A cysteine marks the binding site on this cytochrome c from Pseudomonadota: the second of the pair through which such proteins attach their heme. Facing it is a helical minibinder of 79 residues.

Target sequence: MKPLPPLLLILACLATPAGHARAFPDPGQKPAPGNEQPQVPLSQAGYRPEVNYQLQCAGCHLPQGQGAPANDVPNMIGFVGNFLRVPGGKEFLVRVPGVAQAALNDEQLAALLNWILRRDGIAGDSTPADAQPYSADDVAAIRHRMMDNIPGTRAGLIRAMRDQGIDINDGMPASTP

Starting binder: MYYGSAYVQRLLHMKRKGKSKKELIEFASYVTTKKLSVLSKLKNEDTDEKDYDLKMKFTSEDLELIKKEIKQFTYIINN

Modelled complex:
Amino acid sequence: MKPLPPLLLILACLATPAGHARAFPDPGQKPAPGNEQPQVPLSQAGYRPEVNYQLQCAGCHLPQGQGAPANDVPNMIGFVGNFLRVPGGKEFLVRVPGVAQAALNDEQLAALLNWILRRDGIAGDSTPADAQPYSADDVAAIRHRMMDNIPGTRAGLIRAMRDQGIDINDGMPASTP
Amino acid sequence: MYYGSAYVQRLLHMKRKGKSKKELIEFASYVTTKKLSVLSKLKNEDTDEKDYDLKMKFTSEDLELIKKEIKQFTYIINN
Repeated sequence: MKPLPPLLLILACLATPAGHARAFPDPGQKPAPGNEQPQVPLSQAGYRPEVNYQLQCAGCHLPQGQGAPANDVPNMIGFVGNFLRVPGGKEFLVRVPGVAQAALNDEQLAALLNWILRRDGIAGDSTPADAQPYSADDVAAIRHRMMDNIPGTRAGLIRAMRDQGIDINDGMPASTP
Repeated sequence: MYYGSAYVQRLLHMKRKGKSKKELIEFASYVTTKKLSVLSKLKNEDTDEKDYDLKMKFTSEDLELIKKEIKQFTYIINN
């Protein structure tokens, strides 16, 4: 299949009047009670985790995981594995809406998270040497549990890391004391 | 469960932070172009014979996901 020219496709779609947008609910909003929405199809298994990173994450976190911390996208390089060092951190990584709601099944999402957390990859030595990988069952148990206060939960985890003497190098202004 | 896109949520965040319509369009265009480039590279890679039919099915399904994502971007940018 020949890929469509992406700029022309985007420009044509973005020029479409708001009337086409009425076919979809507001993005990120859960359906109202008694109002069902079609689920976005899941990508079926077959992609390597590094491909799913490029599809689902790299647009914001960039290809190496450096993010844009000045624009509220944390650096993951040499940092993200520290979430595994504090209570609730392993669950937090699954519950982040951009992760939890990714169009990946539980096995694919587990594989993606494990790939990000490799000690020879993005996370580096921030991942504990004895860290247990996510299973599909871990993801299934956690990903549907919405967080009420994402910034507050993250701040608490950062505080727990700091209390252990972990250097906070996520680049985020909110992570400074 | 409602499955969505981290990029849709990011675009919403940018809009709430007061980013211009031009900035929103640039982000949406960037991430869509990136995804299409990735899918194009996958279609051109060598693949084990047993995975070939699944690969073609998956890339077609991911194109449909991209189309739905673009509709959501269009809604956010224009509303």

The binder's first two helices gather around that cysteine, Cys60, and the nearby target residues Leu55 and Gly59, while its third reaches target Tyr47. All structures and effects here are computed rather than measured, and each outcome comes from comparing predicted interfaces. Every round mutates the parent sequence, meaning the best binder so far.

## Round 1: E45R/N79Q

Binder Glu45 forms a salt bridge with target Arg48, and Asn79 grazes target Ala18. Replacing both is predicted to be neutral, and the parent sequence stays. Gln79 keeps the marginal contact, Arg45 finds no steady partner, and the salt bridge appears dispensable.

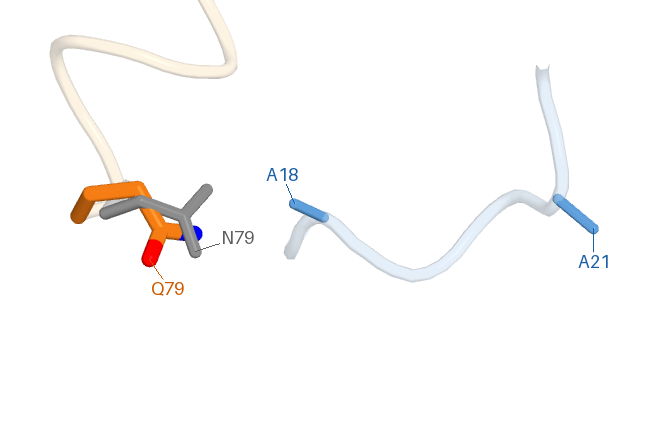
N79Q beside target Ala18 and Ala21, with the old side chain gray, the new one orange and target residues blue. In every panel, a dashed line is a polar contact in that particular model; some don't hold up in repeat predictions, and the text doesn't count them.

## Round 2: R10Q/K43D

Arg10, in the binder's first helix, lies against target Cys60 and hydrogen-bonds to the Asn71 backbone; binder Lys43 has no steady contact. The pair is predicted to be beneficial and is carried forward. Gln10 keeps both interactions, while a shifted pose adds hydrogen bonds from binder Lys19 to target Asn71 and from the binder's Lys57 backbone to target Tyr47. A neutral amide seems sufficient at position 10, though neither mutation can take sole credit.

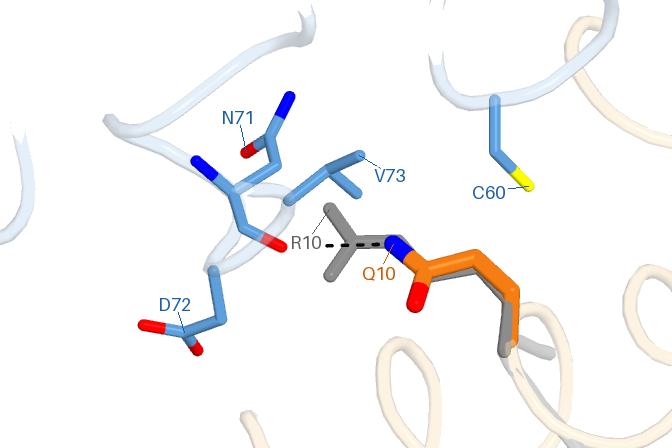
R10Q with target Cys60, Asn71, Asp72 and Val73.

## Round 3: G4N/Y7V/L39K/Y52V

Binder Tyr7 rests along the target from Leu55 to Cys60, hydrogen-bonding to its backbone. Gly4 bonds through its own backbone to target Gln101, Leu39 touches target Tyr47 and Leu55, and Tyr52 has no steady partner. The set is predicted to be severely damaging. Val7 reaches only target Gly59, Asn4 merely brushes Gln101, and Lys39 disengages. Losing the tyrosine's network is a plausible cause, entangled with the other losses.

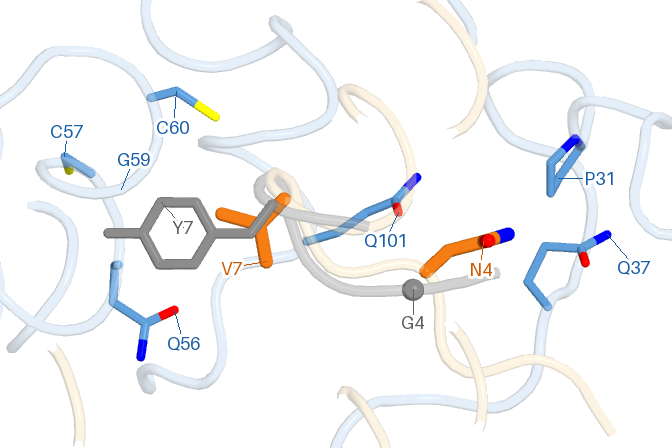
Y7V and G4N with target residues including Gln56, Gly59, Cys60 and Gln101.

## Round 4: K34L/K35I

On the binder's second helix, Lys34 hydrogen-bonds to target Gln54 and Lys35 leans on target Leu55. This exchange is predicted to be advantageous and enters the parent sequence. Leu34 settles against target Ala58, Ile35 only skims Leu55, and binder Met56 gains contact with target Tyr47. The largely nonpolar patch may suit uncharged side chains better than two lysines.

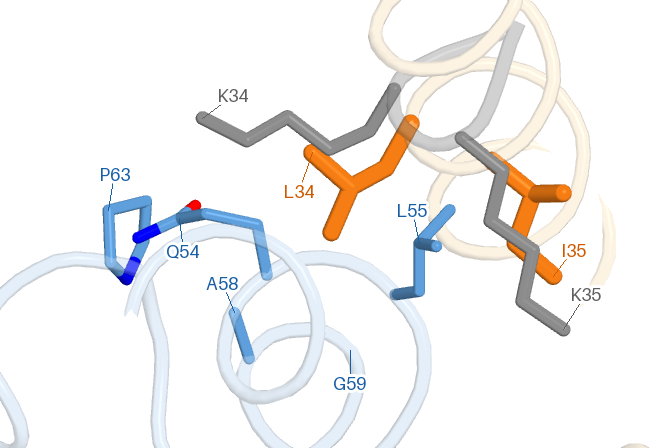
K34L/K35I with target Gln54, Leu55, Ala58, Gly59 and Pro63.

## Round 5: Y7S/M56L

Binder Tyr7 bonds to the target backbone at Leu55, Cys57 and Gly59, while Met56 covers target Gly46 and Tyr47. The mutations are predicted to be strongly deleterious. Ser7 scarcely reaches Gly59 and Cys60, and Leu56 loses steady contact. Serine keeps a hydroxyl but is probably too short to deliver it to the same backbone.

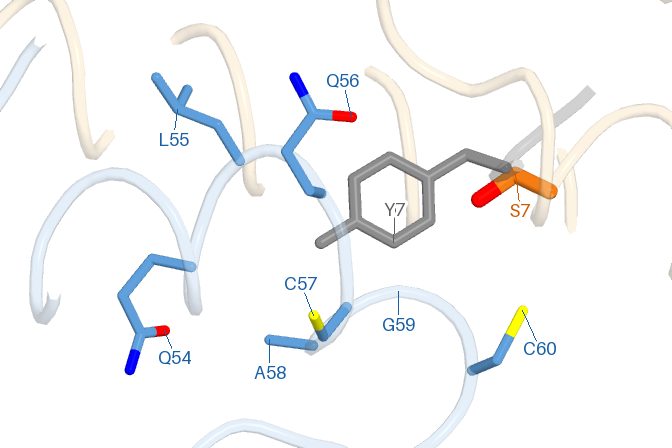
Y7S against the target stretch from Gln54 to Cys60.

## Round 6: Y7P/Q10M

Binder Tyr7 and Gln10 both touch target Cys60 and hydrogen-bond to the target backbone. Changing them together is predicted to be highly damaging. Pro7 holds no contact, and Met10 meets target Cys60 and Val73 without the bond to Asn71. Besides removing these polar interactions, the pair may distort the first helix, since proline lacks a backbone NH.

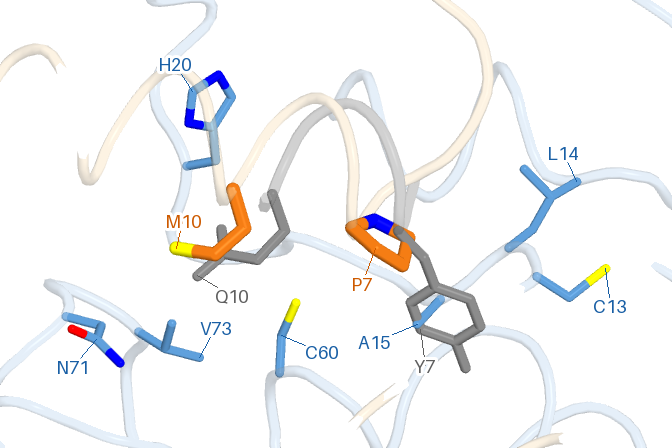
Y7P/Q10M with target residues including Cys60, Asn71 and Val73.

## Round 7: Y7H/Q9E/R16K/D62Q

Alongside the backbone bonds of binder Tyr7, Gln9 bonds to target Gln101, Arg16 touches target Pro27, and Asp62 bonds to target Ser43. The combination is predicted to be deleterious. His7 sits loosely in the tyrosine's place, Glu9 and Lys16 lose their partners, and Gln62 bonds to target Tyr47 instead. The cost could be spread over several of these changes.

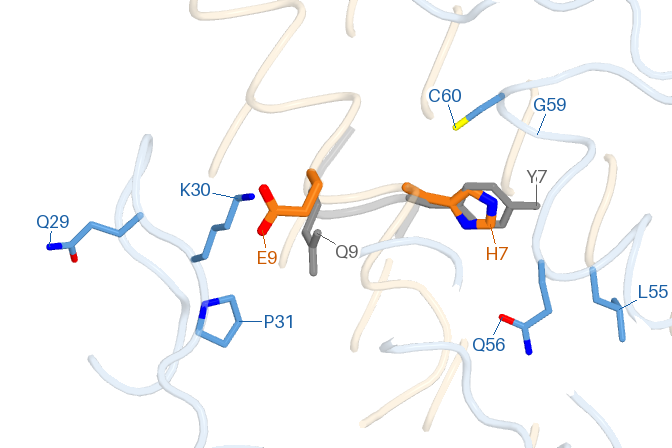
Y7H and Q9E with target residues including Leu55, Gln56, Gly59 and Cys60.

## Round 8: F27I/I35K

Binder Phe27 presses against target Cys60, and Ile35 brushes target Leu55. This variant is predicted to be damaging. The restored Lys35 rests on Leu55 again, but Ile27 loses the cysteine, and binder Met56 and Asp62 lose contacts as the pose moves. A shorter, branched side chain probably cannot match the ring's reach.

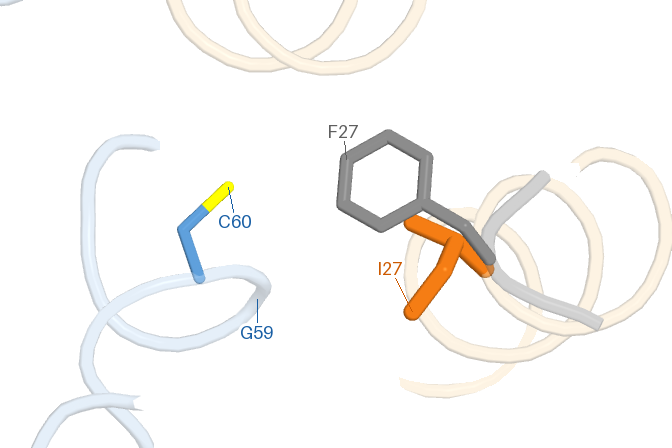
F27I beside target Gly59 and Cys60.

## Round 9: M1S/Y3W/Y52Q/T59I

Binder Met1 contacts target Gln101 and Arg143. Tyr3 grazes target Pro41 and Ala103, Thr59 grazes target Ser43, and Tyr52 has no steady partner. Together the mutations are predicted to be beneficial, and all are carried forward. The binder adopts a different pose, yet among the new residues only Ile59 touches the target, lightly, at Tyr47. These contacts do not explain the gain.

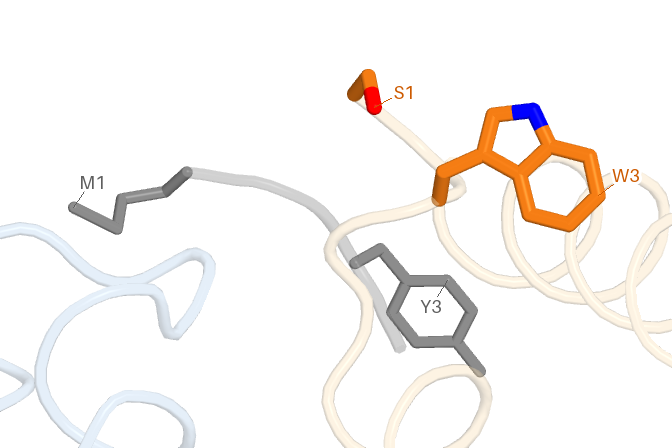
M1S and Y3W, with the old binder laid onto the new pose and no target residue near enough to draw.

## Round 10: Q10L/F58Y

Binder Gln10 touches target Cys60 and bonds to the Asn71 backbone. Phe58, in the third helix, nestles against target Leu42, Gly46 and Tyr47, with a backbone hydrogen bond to the last. The pair is predicted to be strongly deleterious. No reliable pose emerges, so new contacts cannot be read. Leucine's lack of a hydrogen-bonding side chain is one possible cause.

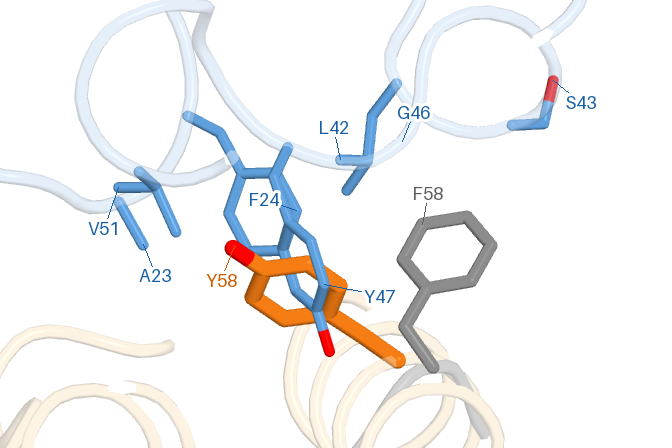
F58Y laid onto the earlier design's pose, with target residues including Leu42, Gly46 and Tyr47.

## Round 11: V38M/L42W/E45Q/F58L

Binder Val38 touches target Gln54 and Leu55, and the binder's Leu42 meets target Tyr47 and Val51. Glu45 skims target Arg48, while Phe58 adjoins Tyr47. Replacing all four is predicted to be deleterious. Met38 and Trp42 retain their predecessors' partners, but Gln45 disengages and Leu58 moves to target Gln44 and Ala45. Losing the ring at 58 may matter, as may the added bulk at 38 and 42.

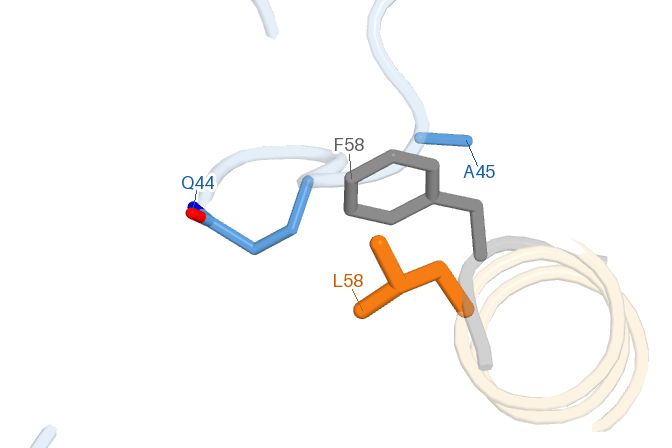
F58L near target Gln44 and Ala45, with the old binder laid onto the new pose.

## Round 12: Y7H/K67I

Binder Tyr7 now bonds to the target backbone at Leu55, Gln56, Cys57 and Gly59; Lys67 makes no steady contact. The mutations are predicted to be tolerated, without displacing the parent sequence. His7 touches the site only lightly, while binder Trp3 and Ile35 settle onto target Leu55. That packing may offset the lost bonds, and histidine's ring may preserve some of tyrosine's shape.

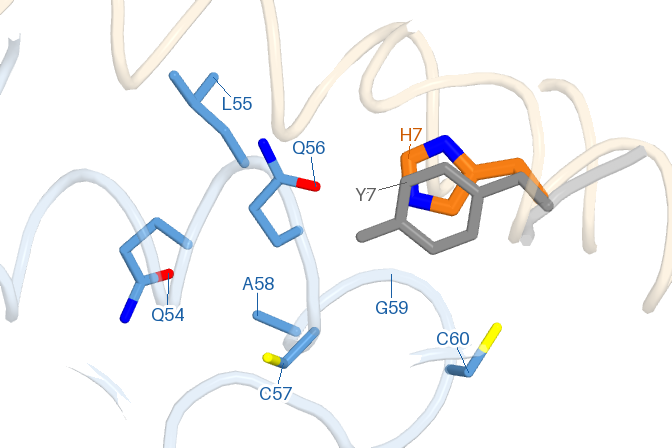
Y7H against target residues Gln54 through Cys60.

## Round 13: F27L/D48A

Binder Phe27 contacts target Cys60, whereas Asp48 sits in a binder loop without a steady partner. Their replacement is predicted to be severely damaging. The complex is too uncertain to assign contacts. Together with round 8, this suggests that position 27 needs more than hydrophobicity, although neither round isolates it.

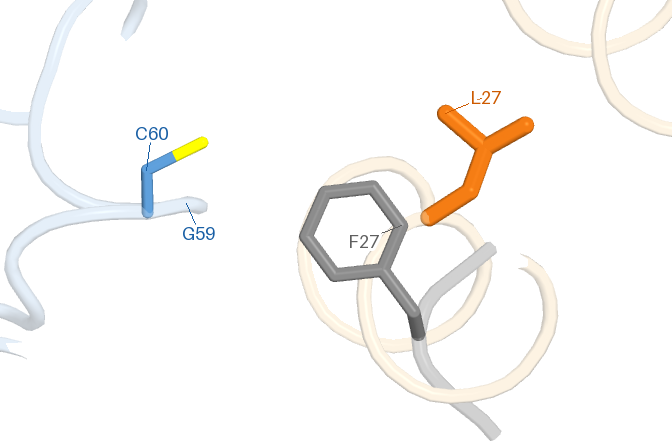
F27L laid onto the earlier design's pose, beside target Gly59 and Cys60.

## Round 14: M14L/F58Y

Binder Met14 touches target Asn71, and Phe58 lies among target Leu42, Gly46 and Tyr47. The effect is predicted to be neutral, leaving the parent sequence in place. Leu14 keeps Asn71, and Tyr58 keeps Leu42 and Tyr47, though not the backbone bond. Either ring seems acceptable here, which points toward Q10L as the main liability in round 10.

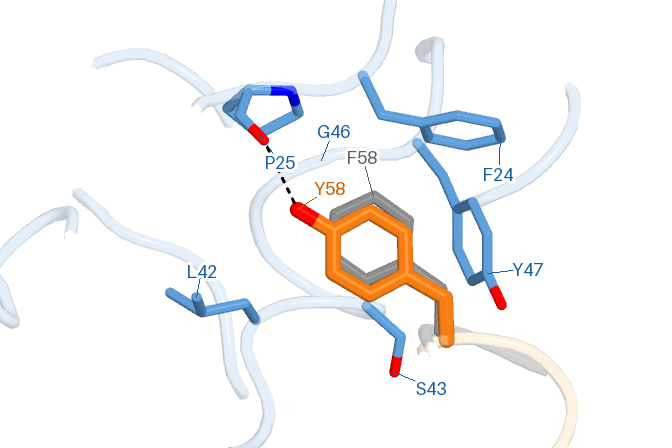
F58Y with target residues including Leu42, Gly46 and Tyr47, the old binder laid onto the new pose.

## Round 15: Y7I/D46W

Binder Tyr7 spans the target backbone beside Cys60, while the loop residue Asp46 has no lasting contact. This pair is predicted to be strongly deleterious. Neither Ile7 nor Trp46 engages the target steadily. Isoleucine offers neither a ring nor a polar group, which likely accounts for much of the loss.

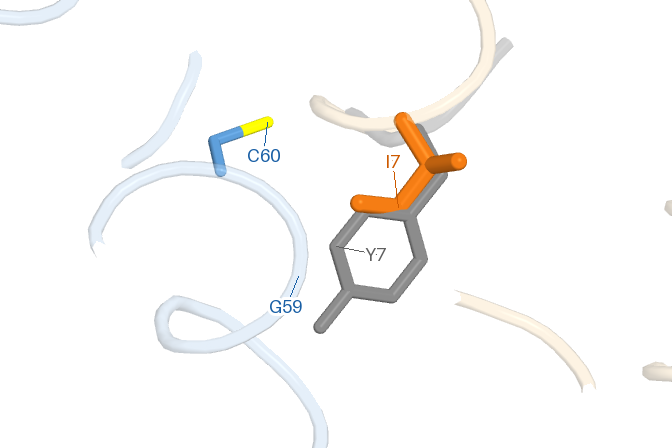
Y7I near target Gly59 and Cys60, with the old binder laid onto the new pose.

## What the target favors

The best design is the parent sequence from round 9, combining R10Q/K43D, K34L/K35I and M1S/Y3W/Y52Q/T59I. Together these are predicted to be strongly advantageous over the start, and the interface is modelled with confidence.

Final binder: SYWGSAYVQQLLHMKRKGKSKKELIEFASYVTTLILSVLSKLDNEDTDEKDQDLKMKFISEDLELIKKEIKQFTYIINN

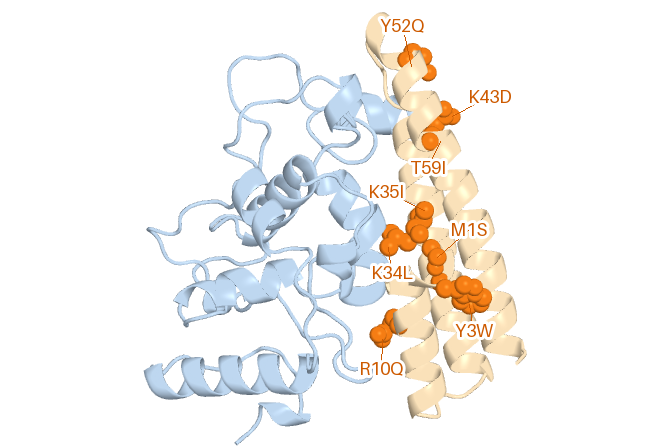
The final complex, with the target pale blue, the binder pale orange and side chains that differ from the start as orange spheres.

The predictions favor a binder that surrounds target Gly59 and Cys60 with aromatic rings and hydrogen-bonds to the nearby backbone. Binder Tyr7 does both, Phe27 adds a ring against the cysteine, and Gln10 supplies a polar link to target Asn71. Nonpolar residues at binder positions 34 and 35 are favored as a pair near target Leu55 and Ala58. At the second patch, around target Tyr47, position 58 accepts phenylalanine or tyrosine.

Because mutations always come in groups, these preferences remain inferences. The predictions argue against small or aliphatic residues and proline at position 7, where histidine is tolerated in only one of two settings. They also disfavor purely hydrophobic side chains at 10 and aliphatic substitutes for the rings at 27 and 58.